# Designing a minibinder against a DUF6950 protein

The target is a DUF6950 domain-containing protein from Alphaproteobacteria. Its site combines loops with neighbouring helices and is partly hydrophobic, partly polar.

Target sequence: MTPFDAALAAMEHPWRWGTHDCCASACSAFALLRGVDPMLPLRGCYASANEASELIEAWGGWESMTEILGAMAGLRPCAGGAGAIGLHRGGRSHSLVFGIGAGLWAGKSLRGMEVVKTVERAWI

Starting 94-residue binder: MSSSSSSSELSERIEKAEEKVEKGEDSQELADELIELAKDIVESFDPSSEEFQELYNALQKLIKKLVKKFFKSKYAKKVLEKAFSLFFEKLKKN

Folding the sequences together gives this model.
């Protein structure tokens, strides 16, 4: 299974907060390829945009939350690359994305799988 | 004897902790018991065993119930971080 195939499999489902959102989907792709799910602790803990925002705030914001999730799952910071999880900033909001190779990252949005070229941080 | 706990003993402790969560307890004592439960499970059973899977699933559901009830609780966050760190470490080694 290639990183691109993992992203397609994880991100083909309709958007749903808590099960098929940007965090859940990027971590599902990671789990398909690497066998560990960094979102495991938070799956089922939120079901709406408001609840997701409250969790992110309670965990110290996007960077703090993703560092804690990565650390619990045994991931290490990296520069990026295929099979990594990335923190992407799109304007005023953040998302989690999955490295599909060649400097590209797949992310789950309301419209489906989208590709971006930049992340602020990455883990693997 | 070893410090291992039996599956039925751990299951009973999870049930009692669940009663406290249902009553709305958000305390250091409950947090410590949940962390101790996670530690006992990972120390007592192999991840491939039926006992591990049953207890692990029950405890993680209970911890998530606590987190949902008390989004801003420092105790709920601590339990989730400590327990899942133990689970990830156990599963990674196997």
């Amino acid at each position: 299974m290639t990183p691109f195939d993992a992203a397609l499999a994880a991100m083909e489902h309709p958007w749903r907060w808590g099960t098929h959102d940007c965090c859940a989907s990027a971590c599902s792709a990671f789990a398909l390829l690497r066998g560990v799910d960094p979102m495991l602790p938070l799956r089922g803990c939120y079901a709406s945009a408001n609840e997701a925002s409250e969790l992110i705030e309670a965990w110290g914001g996007w960077e703090s939350m993703t560092e804690i999730l990565g650390a619990m799952a045994g991931l290490r910071p990296c520069a990026g690359g295929a099979g990594a999880i990335g923190l992407h900033r799109g304007g005023r909001s953040h998302s989690l994305v999955f490295g599909i190779g060649a400097g590209l990252w797949a992310g789950k949005s309301l419209r489906g799988m989208e590709v971006v070229k930049t992340v602020e941080r990455a883990w693997i | 004897m070893s410090s291992s706990s039996s599956s039925s003993e751990l299951s009973e402790r999870i049930e009692k902790a669940e009663e406290k969560v249902e009553k709305g307890e958000d305390s250091q004592e409950l947090a410590d018991e949940l962390i101790e439960l996670a530690k006992d499970i990972v120390e007592s059973f192999d991840p491939s065993s039926e006992e591990f899977q049953e207890l692990y699933n029950a405890l993680q559901k209970l911890i998530k119930k606590l987190v949902k009830k008390f989004f801003k609780s420092k105790y709920a966050k601590k339990v989730l971080e400590k327990a899942f760190s133990l689970f990830f470490e156990k599963l990674k080694k196997n």

All structures and outcomes here come from computation, not experiment. Each round makes two changes to the incumbent, the best binder so far. Changed residues always belong to the binder.

## Round 1: arginine in place of Lys64, lysine in place of Glu81

Q: Lys64, in helix 3, hydrogen-bonds to the target's Leu40 and Arg43 backbone and touches Pro41 and Cys45. Glu81, in helix 4, meets target Trp59, Ile68 and Met72. Does predicted binding get worse or better?

A: Much worse. No reliable pose emerges, so contacts cannot apportion blame.

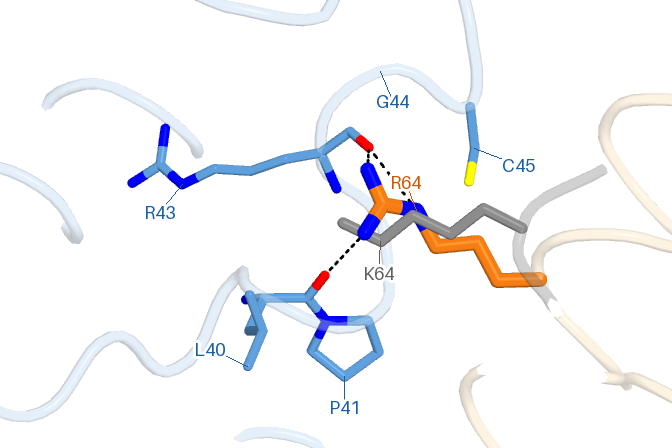
Arginine in place of Lys64 near Leu40 and Arg43, with old side chain gray, new orange and target blue. Throughout, dashed lines are the polar contacts of just the one model drawn; only those that persist from model to model count as bonds in the text.

## Round 2: arginine in place of Lys64, isoleucine in place of Leu80

Q: Lys64 grips the target's loop; Leu80, in helix 4, contacts target Pro41 and Trp59. Is modelled binding stronger or weaker?

A: Weaker. Ile80 adds target Met72, but binder Glu81 leaves Trp59. Arg64 keeps both hydrogen bonds yet loses Pro41, perhaps because its broader tip fits less snugly.

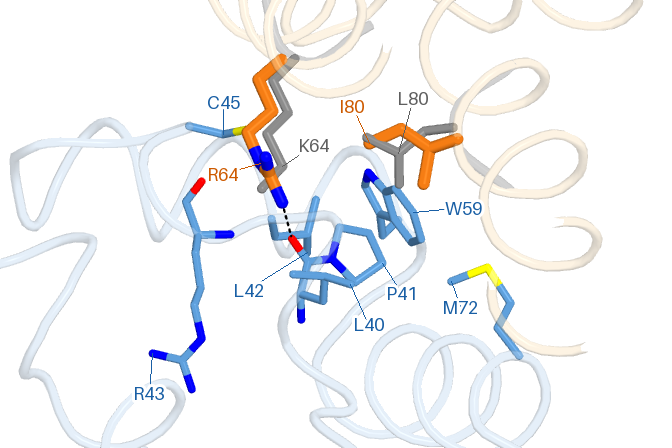
Arg64 and Ile80 with target Pro41, Trp59 and Met72.

## Round 3: lysine in place of Glu19, phenylalanine in place of Lys77

Q: Glu19, in helix 1, has no lasting target contact; Lys77, in helix 4, rests on target Trp59. Is this variant predicted to bind better?

A: No, comparably. Lys19 stays clear. Phe77 adds target Leu55 and Ala58, possibly offset by binder Glu81 leaving Trp59.

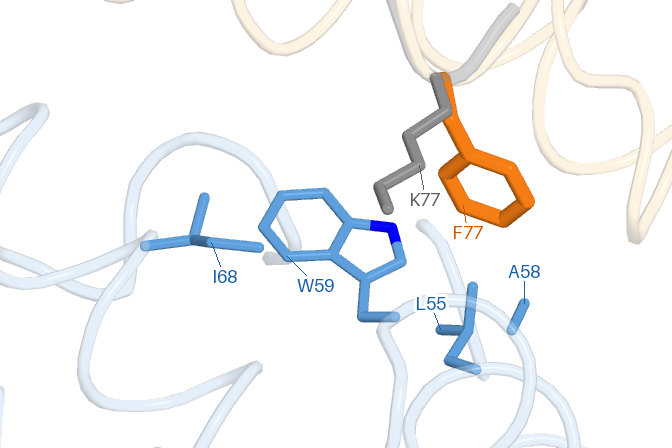
Phe77 with target Leu55, Ala58 and Trp59.

## Round 4: isoleucine in place of Leu80, arginine in place of Lys92

Q: Leu80 contacts target Pro41 and Trp59; Lys92, in helix 4, grazes target Gly74. Is the expected effect affinity-enhancing, affinity-reducing or neutral?

A: Affinity-enhancing, and both changes enter the incumbent. Ile80 adds target Met72, and Arg92 hydrogen-bonds to target Ala73's backbone. Arginine's reach may help, though neither change is tested alone.

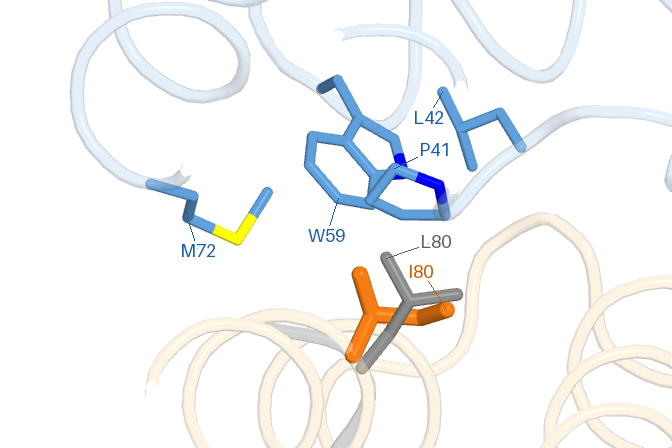
Ile80 with target Pro41, Trp59 and Met72.

## Round 5: arginine in place of Lys64, isoleucine in place of Phe71

Q: Lys64 binds the target's loop; Phe71, in a binder loop, touches target Glu51 and Leu55. Does predicted binding worsen or improve?

A: Most likely neither, so the incumbent stays. Arg64 again loses Pro41, while Ile71 and binder Lys72 reach target Glu54, perhaps compensating.

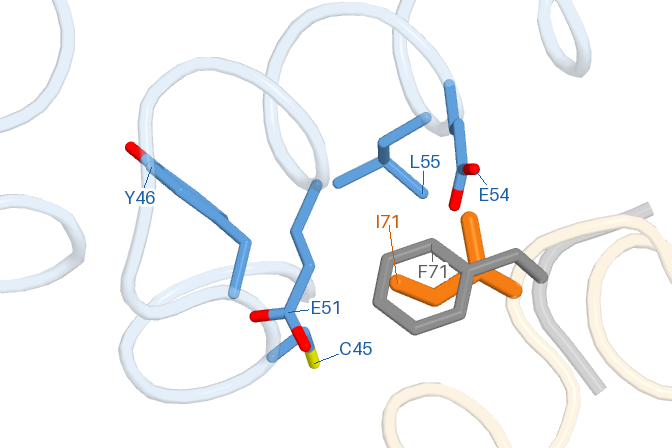
Ile71 with target Glu51, Glu54 and Leu55.

## Round 6: phenylalanine in place of Val67, isoleucine in place of Phe71

Q: Val67, in helix 3, touches only target Cys45; Phe71 meets target Glu51 and Leu55. Is modelled binding stronger or weaker?

A: Stronger, and both changes carry forward. Phe67 spans target Leu42, Cys45, Leu55 and Trp59, while Ile71 keeps only Leu55 and binder Ile80 loses Pro41. The ring plausibly fills a hydrophobic hollow beyond valine's reach, though Ile71 may contribute.

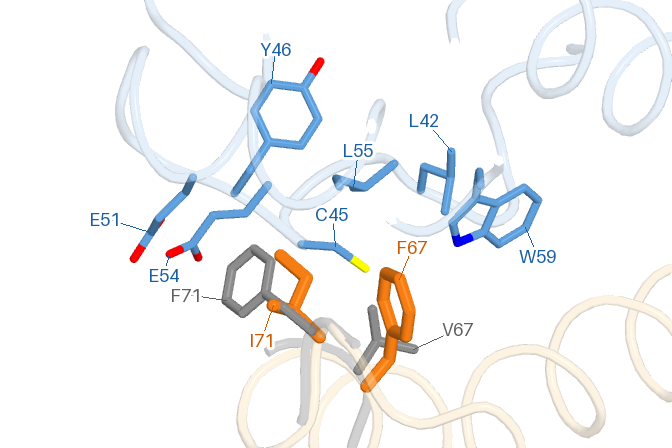
Phe67 and Ile71 with target Leu42, Leu55 and Trp59.

## Round 7: arginine in place of Lys64, phenylalanine in place of Lys77

Q: Lys64 bonds to target Leu40 and Arg43; Lys77 rests on target Trp59. Is this predicted to be the better binder?

A: No, far worse. Arg64 now leans on Leu40 but loses Pro41 and the Arg43 bond. Phe77 gains nothing, and binder Glu81 leaves target Ile68. A looser hold on the loop may be responsible.

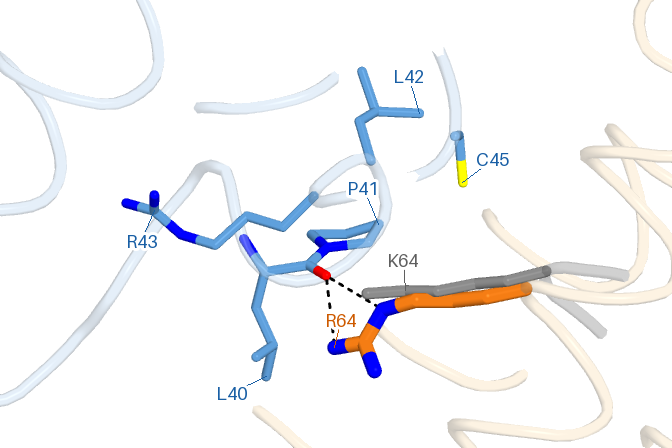
Arg64 with target Leu40, Pro41 and Arg43.

## Round 8: arginine in place of Lys68, threonine in place of Ser85

Q: Lys68, in helix 3, touches target Cys45; Ser85, in helix 4, brushes target Met72. Is the expected effect on affinity enhancing, reducing or neutral?

A: Neutral, so neither is kept. Thr85 still only brushes Met72. Arg68 bonds to Cys45's backbone and forms a salt bridge with target Glu51, gains perhaps cancelled by the cost of shedding water.

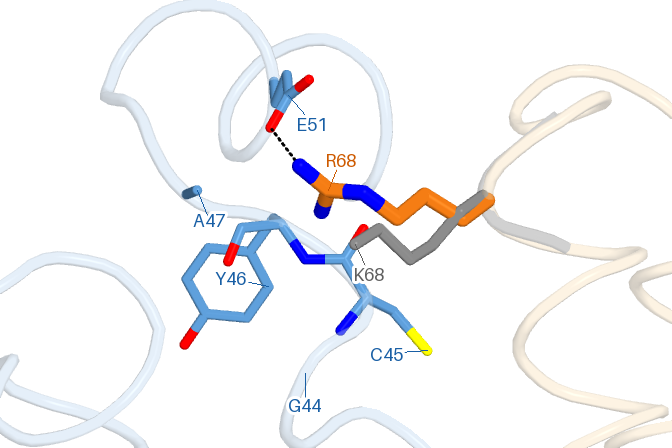
Arg68 with target Cys45 and Glu51.

## Round 9: glutamine in place of Glu81, methionine in place of Arg92

Q: Glu81 touches target Ile68; Arg92 bonds to target Ala73. Does predicted binding get worse or better?

A: Much worse. Gln81 adds target Trp59 and Met72, and Met92 finds Val36. Methionine cannot replace arginine's hydrogen bond, which may matter, as may Glu81's lost charge.

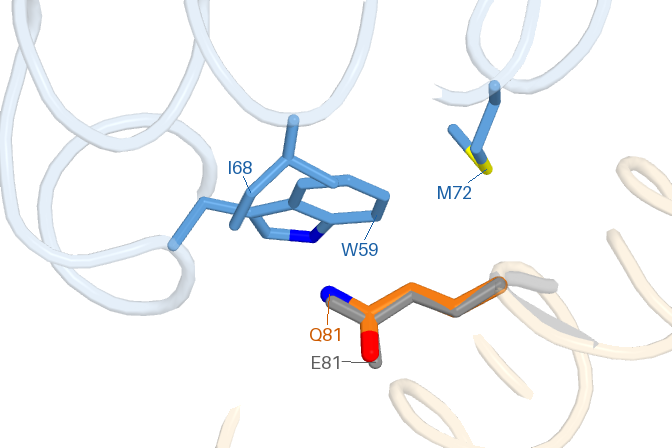
Gln81 with target Trp59, Ile68 and Met72.

## Round 10: tyrosine in place of Lys64, isoleucine in place of Lys68

Q: Both lysines touch target Cys45, and Lys64 bonds to the loop's backbone. Is modelled binding stronger or weaker?

A: Far weaker, with no dependable pose. A rigid ring probably cannot mimic lysine's flexible reach to backbone carbonyls, though the second change may also hurt.

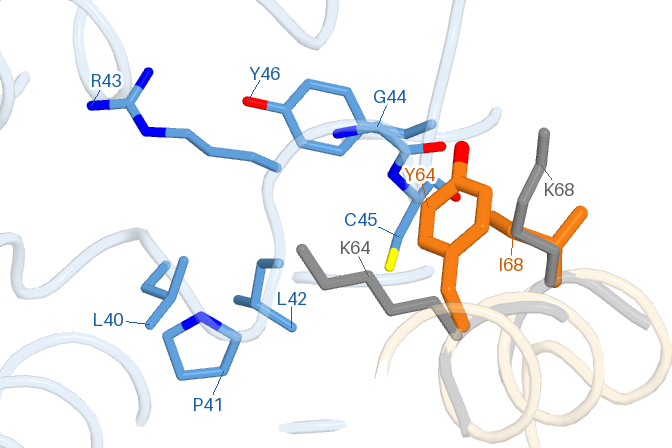
Binder Tyr64 and Ile68, overlaid on the earlier pose, near target Arg43 and Cys45.

## Round 11: alanine in place of Ile71, glutamate in place of Ile80

Q: Ile71 contacts target Leu55, and Ile80 target Trp59. Is this variant predicted to bind better?

A: No, far worse, and its placement is uncertain. Alanine offers less hydrophobic surface, and glutamate likely puts charge against a nonpolar patch.

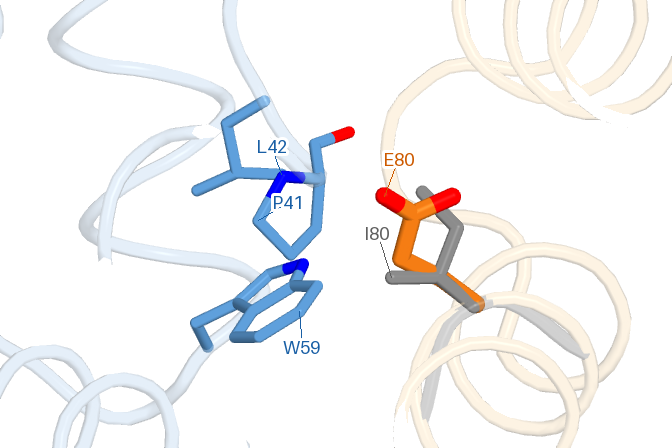
Glu80, overlaid on the earlier pose, near target Pro41, Leu42 and Trp59.

## Round 12: phenylalanine in place of both Gln60 and Glu81

Q: Gln60, in helix 3, skims target Leu40; Glu81 touches target Ile68. Is the expected effect affinity-enhancing, affinity-reducing or neutral?

A: Affinity-reducing. Phe60 settles on Leu40, Phe81 adds target Met72, and binder Ile71 and Lys77 reach target Glu54 and Ala58's backbone respectively. These gains leave the decline unexplained.

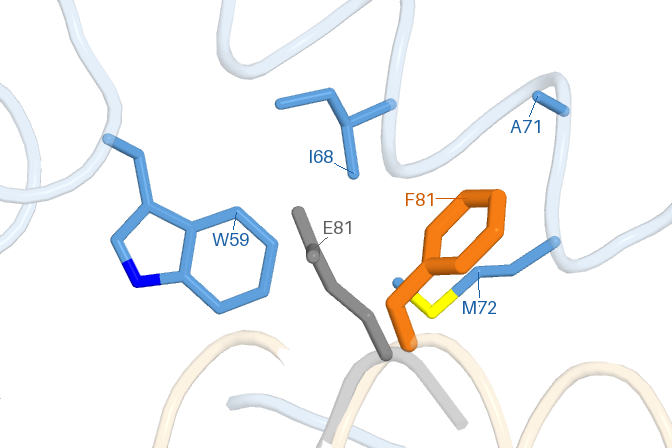
Phe81 with target Trp59, Ile68 and Met72.

## Round 13: arginine in place of Lys68, alanine in place of Lys77

Q: Lys68 touches target Cys45, and Lys77 target Trp59. Does predicted binding worsen or improve?

A: It worsens, although Arg68 pairs with target Glu51 and binder Ile71 reaches Glu54. Ala77 scarcely meets Trp59. Since Arg68 is tolerated in round 8, uncovering that ring is the likelier cause.

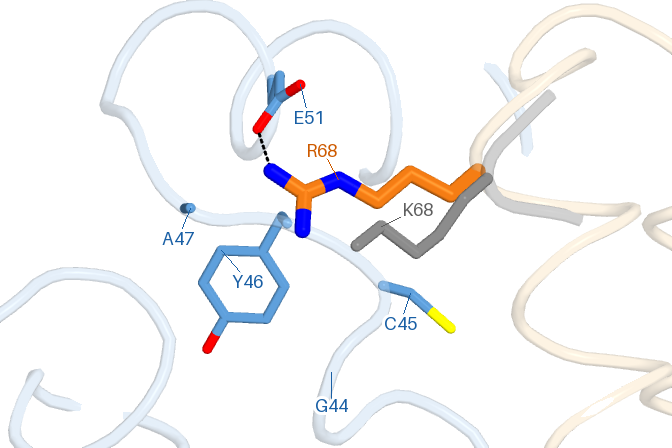
Arg68 with target Cys45 and Glu51.

## Round 14: leucine in place of both Glu81 and Phe88

Q: Glu81 touches target Ile68; Phe88, in helix 4, covers target Val36, Asp37, Leu40, Pro41, Met72 and Ala73. Is modelled binding stronger or weaker?

A: Weaker. Leu81 shifts to target Trp59, and Leu88 keeps only Leu40, Pro41 and Met72. Gains by binder Ile71, Lys77 and Arg92 do not compensate. Leucine may underfill the ring's pocket.

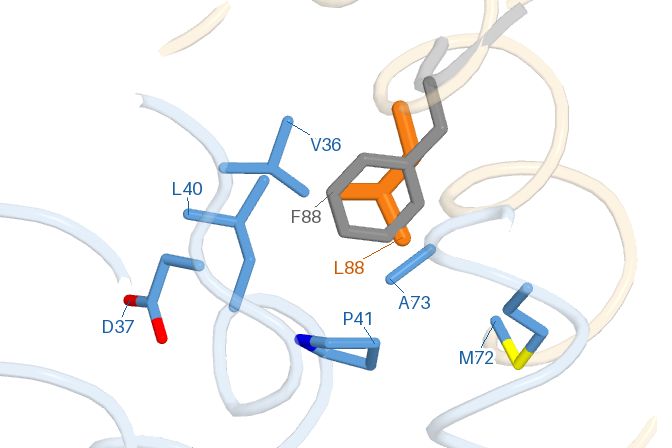
Leu88 with target Val36, Leu40, Pro41 and Met72.

## Round 15: histidine in place of Tyr56, methionine in place of Lys64

Q: Tyr56, in helix 3, grazes target Leu40; Lys64 bonds to that loop. Is this predicted to be the better binder?

A: No, far worse, without a trustworthy pose. Methionine has roughly lysine's shape but no amine, suggesting that the hydrogen bonds matter, though His56 may share blame.

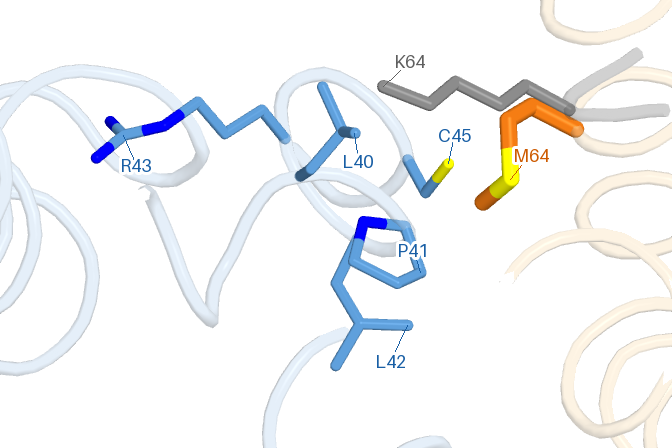
Met64 near target Leu40, Arg43 and Cys45.

## Round 16: phenylalanine in place of Lys77, glutamine in place of Ile80

Q: Both old residues lie against target Trp59. Is the expected effect on affinity enhancing, reducing or neutral?

A: Reducing. Phe77 keeps Trp59, but Gln80 abandons it to bond with target Pro41's backbone. Binder Ile71 gains target Glu54, while Glu81 loses target Ile68. As round 11 hints, position 80 seems to prefer a hydrophobic residue.

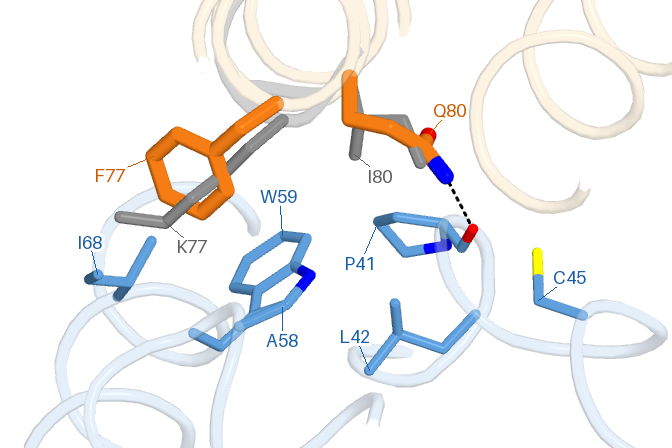
Phe77 and Gln80 with target Pro41 and Trp59.

## Round 17: tyrosine in place of Phe67, glutamate in place of Arg92

Q: Phe67 spans target Leu42, Cys45, Leu55 and Trp59; Arg92 bonds to target Ala73. Does predicted binding get worse or better?

A: Worse. Tyr67 hydrogen-bonds to Trp59 but loses Leu42, and Glu92 makes no stable contact. The hydroxyl may displace the ring, and glutamate cannot donate a hydrogen bond to a carbonyl.

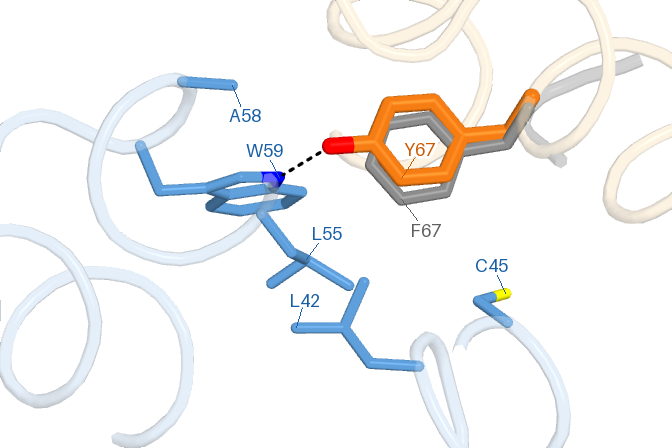
Tyr67 with target Leu42, Leu55 and Trp59.

## What this target wants

The best design is round 6's, carrying Phe67, Ile71, Ile80 and Arg92. It is predicted to bind far better than the start, with a confidently modelled interface.

Final sequence: MSSSSSSSELSERIEKAEEKVEKGEDSQELADELIELAKDIVESFDPSSEEFQELYNALQKLIKKLFKKFIKSKYAKKVIEKAFSLFFEKLRKN

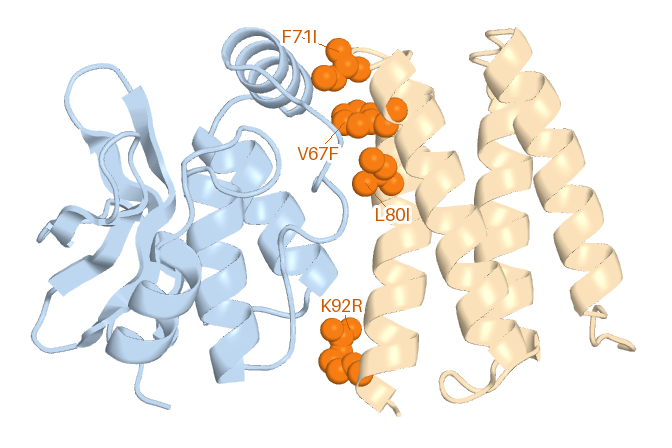
The final complex, target pale blue and binder pale orange, with changed side chains as orange spheres.

Because changes come in pairs, individual preferences are inferences. The predictions favor a hydrophobic centre: binder Phe67 against target Leu42, Leu55 and Trp59, Ile71 on Leu55, Ile80 on Trp59, and Phe88 between the Leu40 loop and Met72. Binder Phe84, never varied, covers target Leu40 and Pro41.

Around that centre they favor long hydrogen-bond donors facing target backbone, namely Lys64 at Leu40 and Arg43, and Arg92 at Ala73. They also favor retaining binder Glu81 and a long side chain at 77. They weigh against replacing Lys64, making position 80 polar, shrinking Phe88 or removing the donor at 92, even when new contacts appear elsewhere.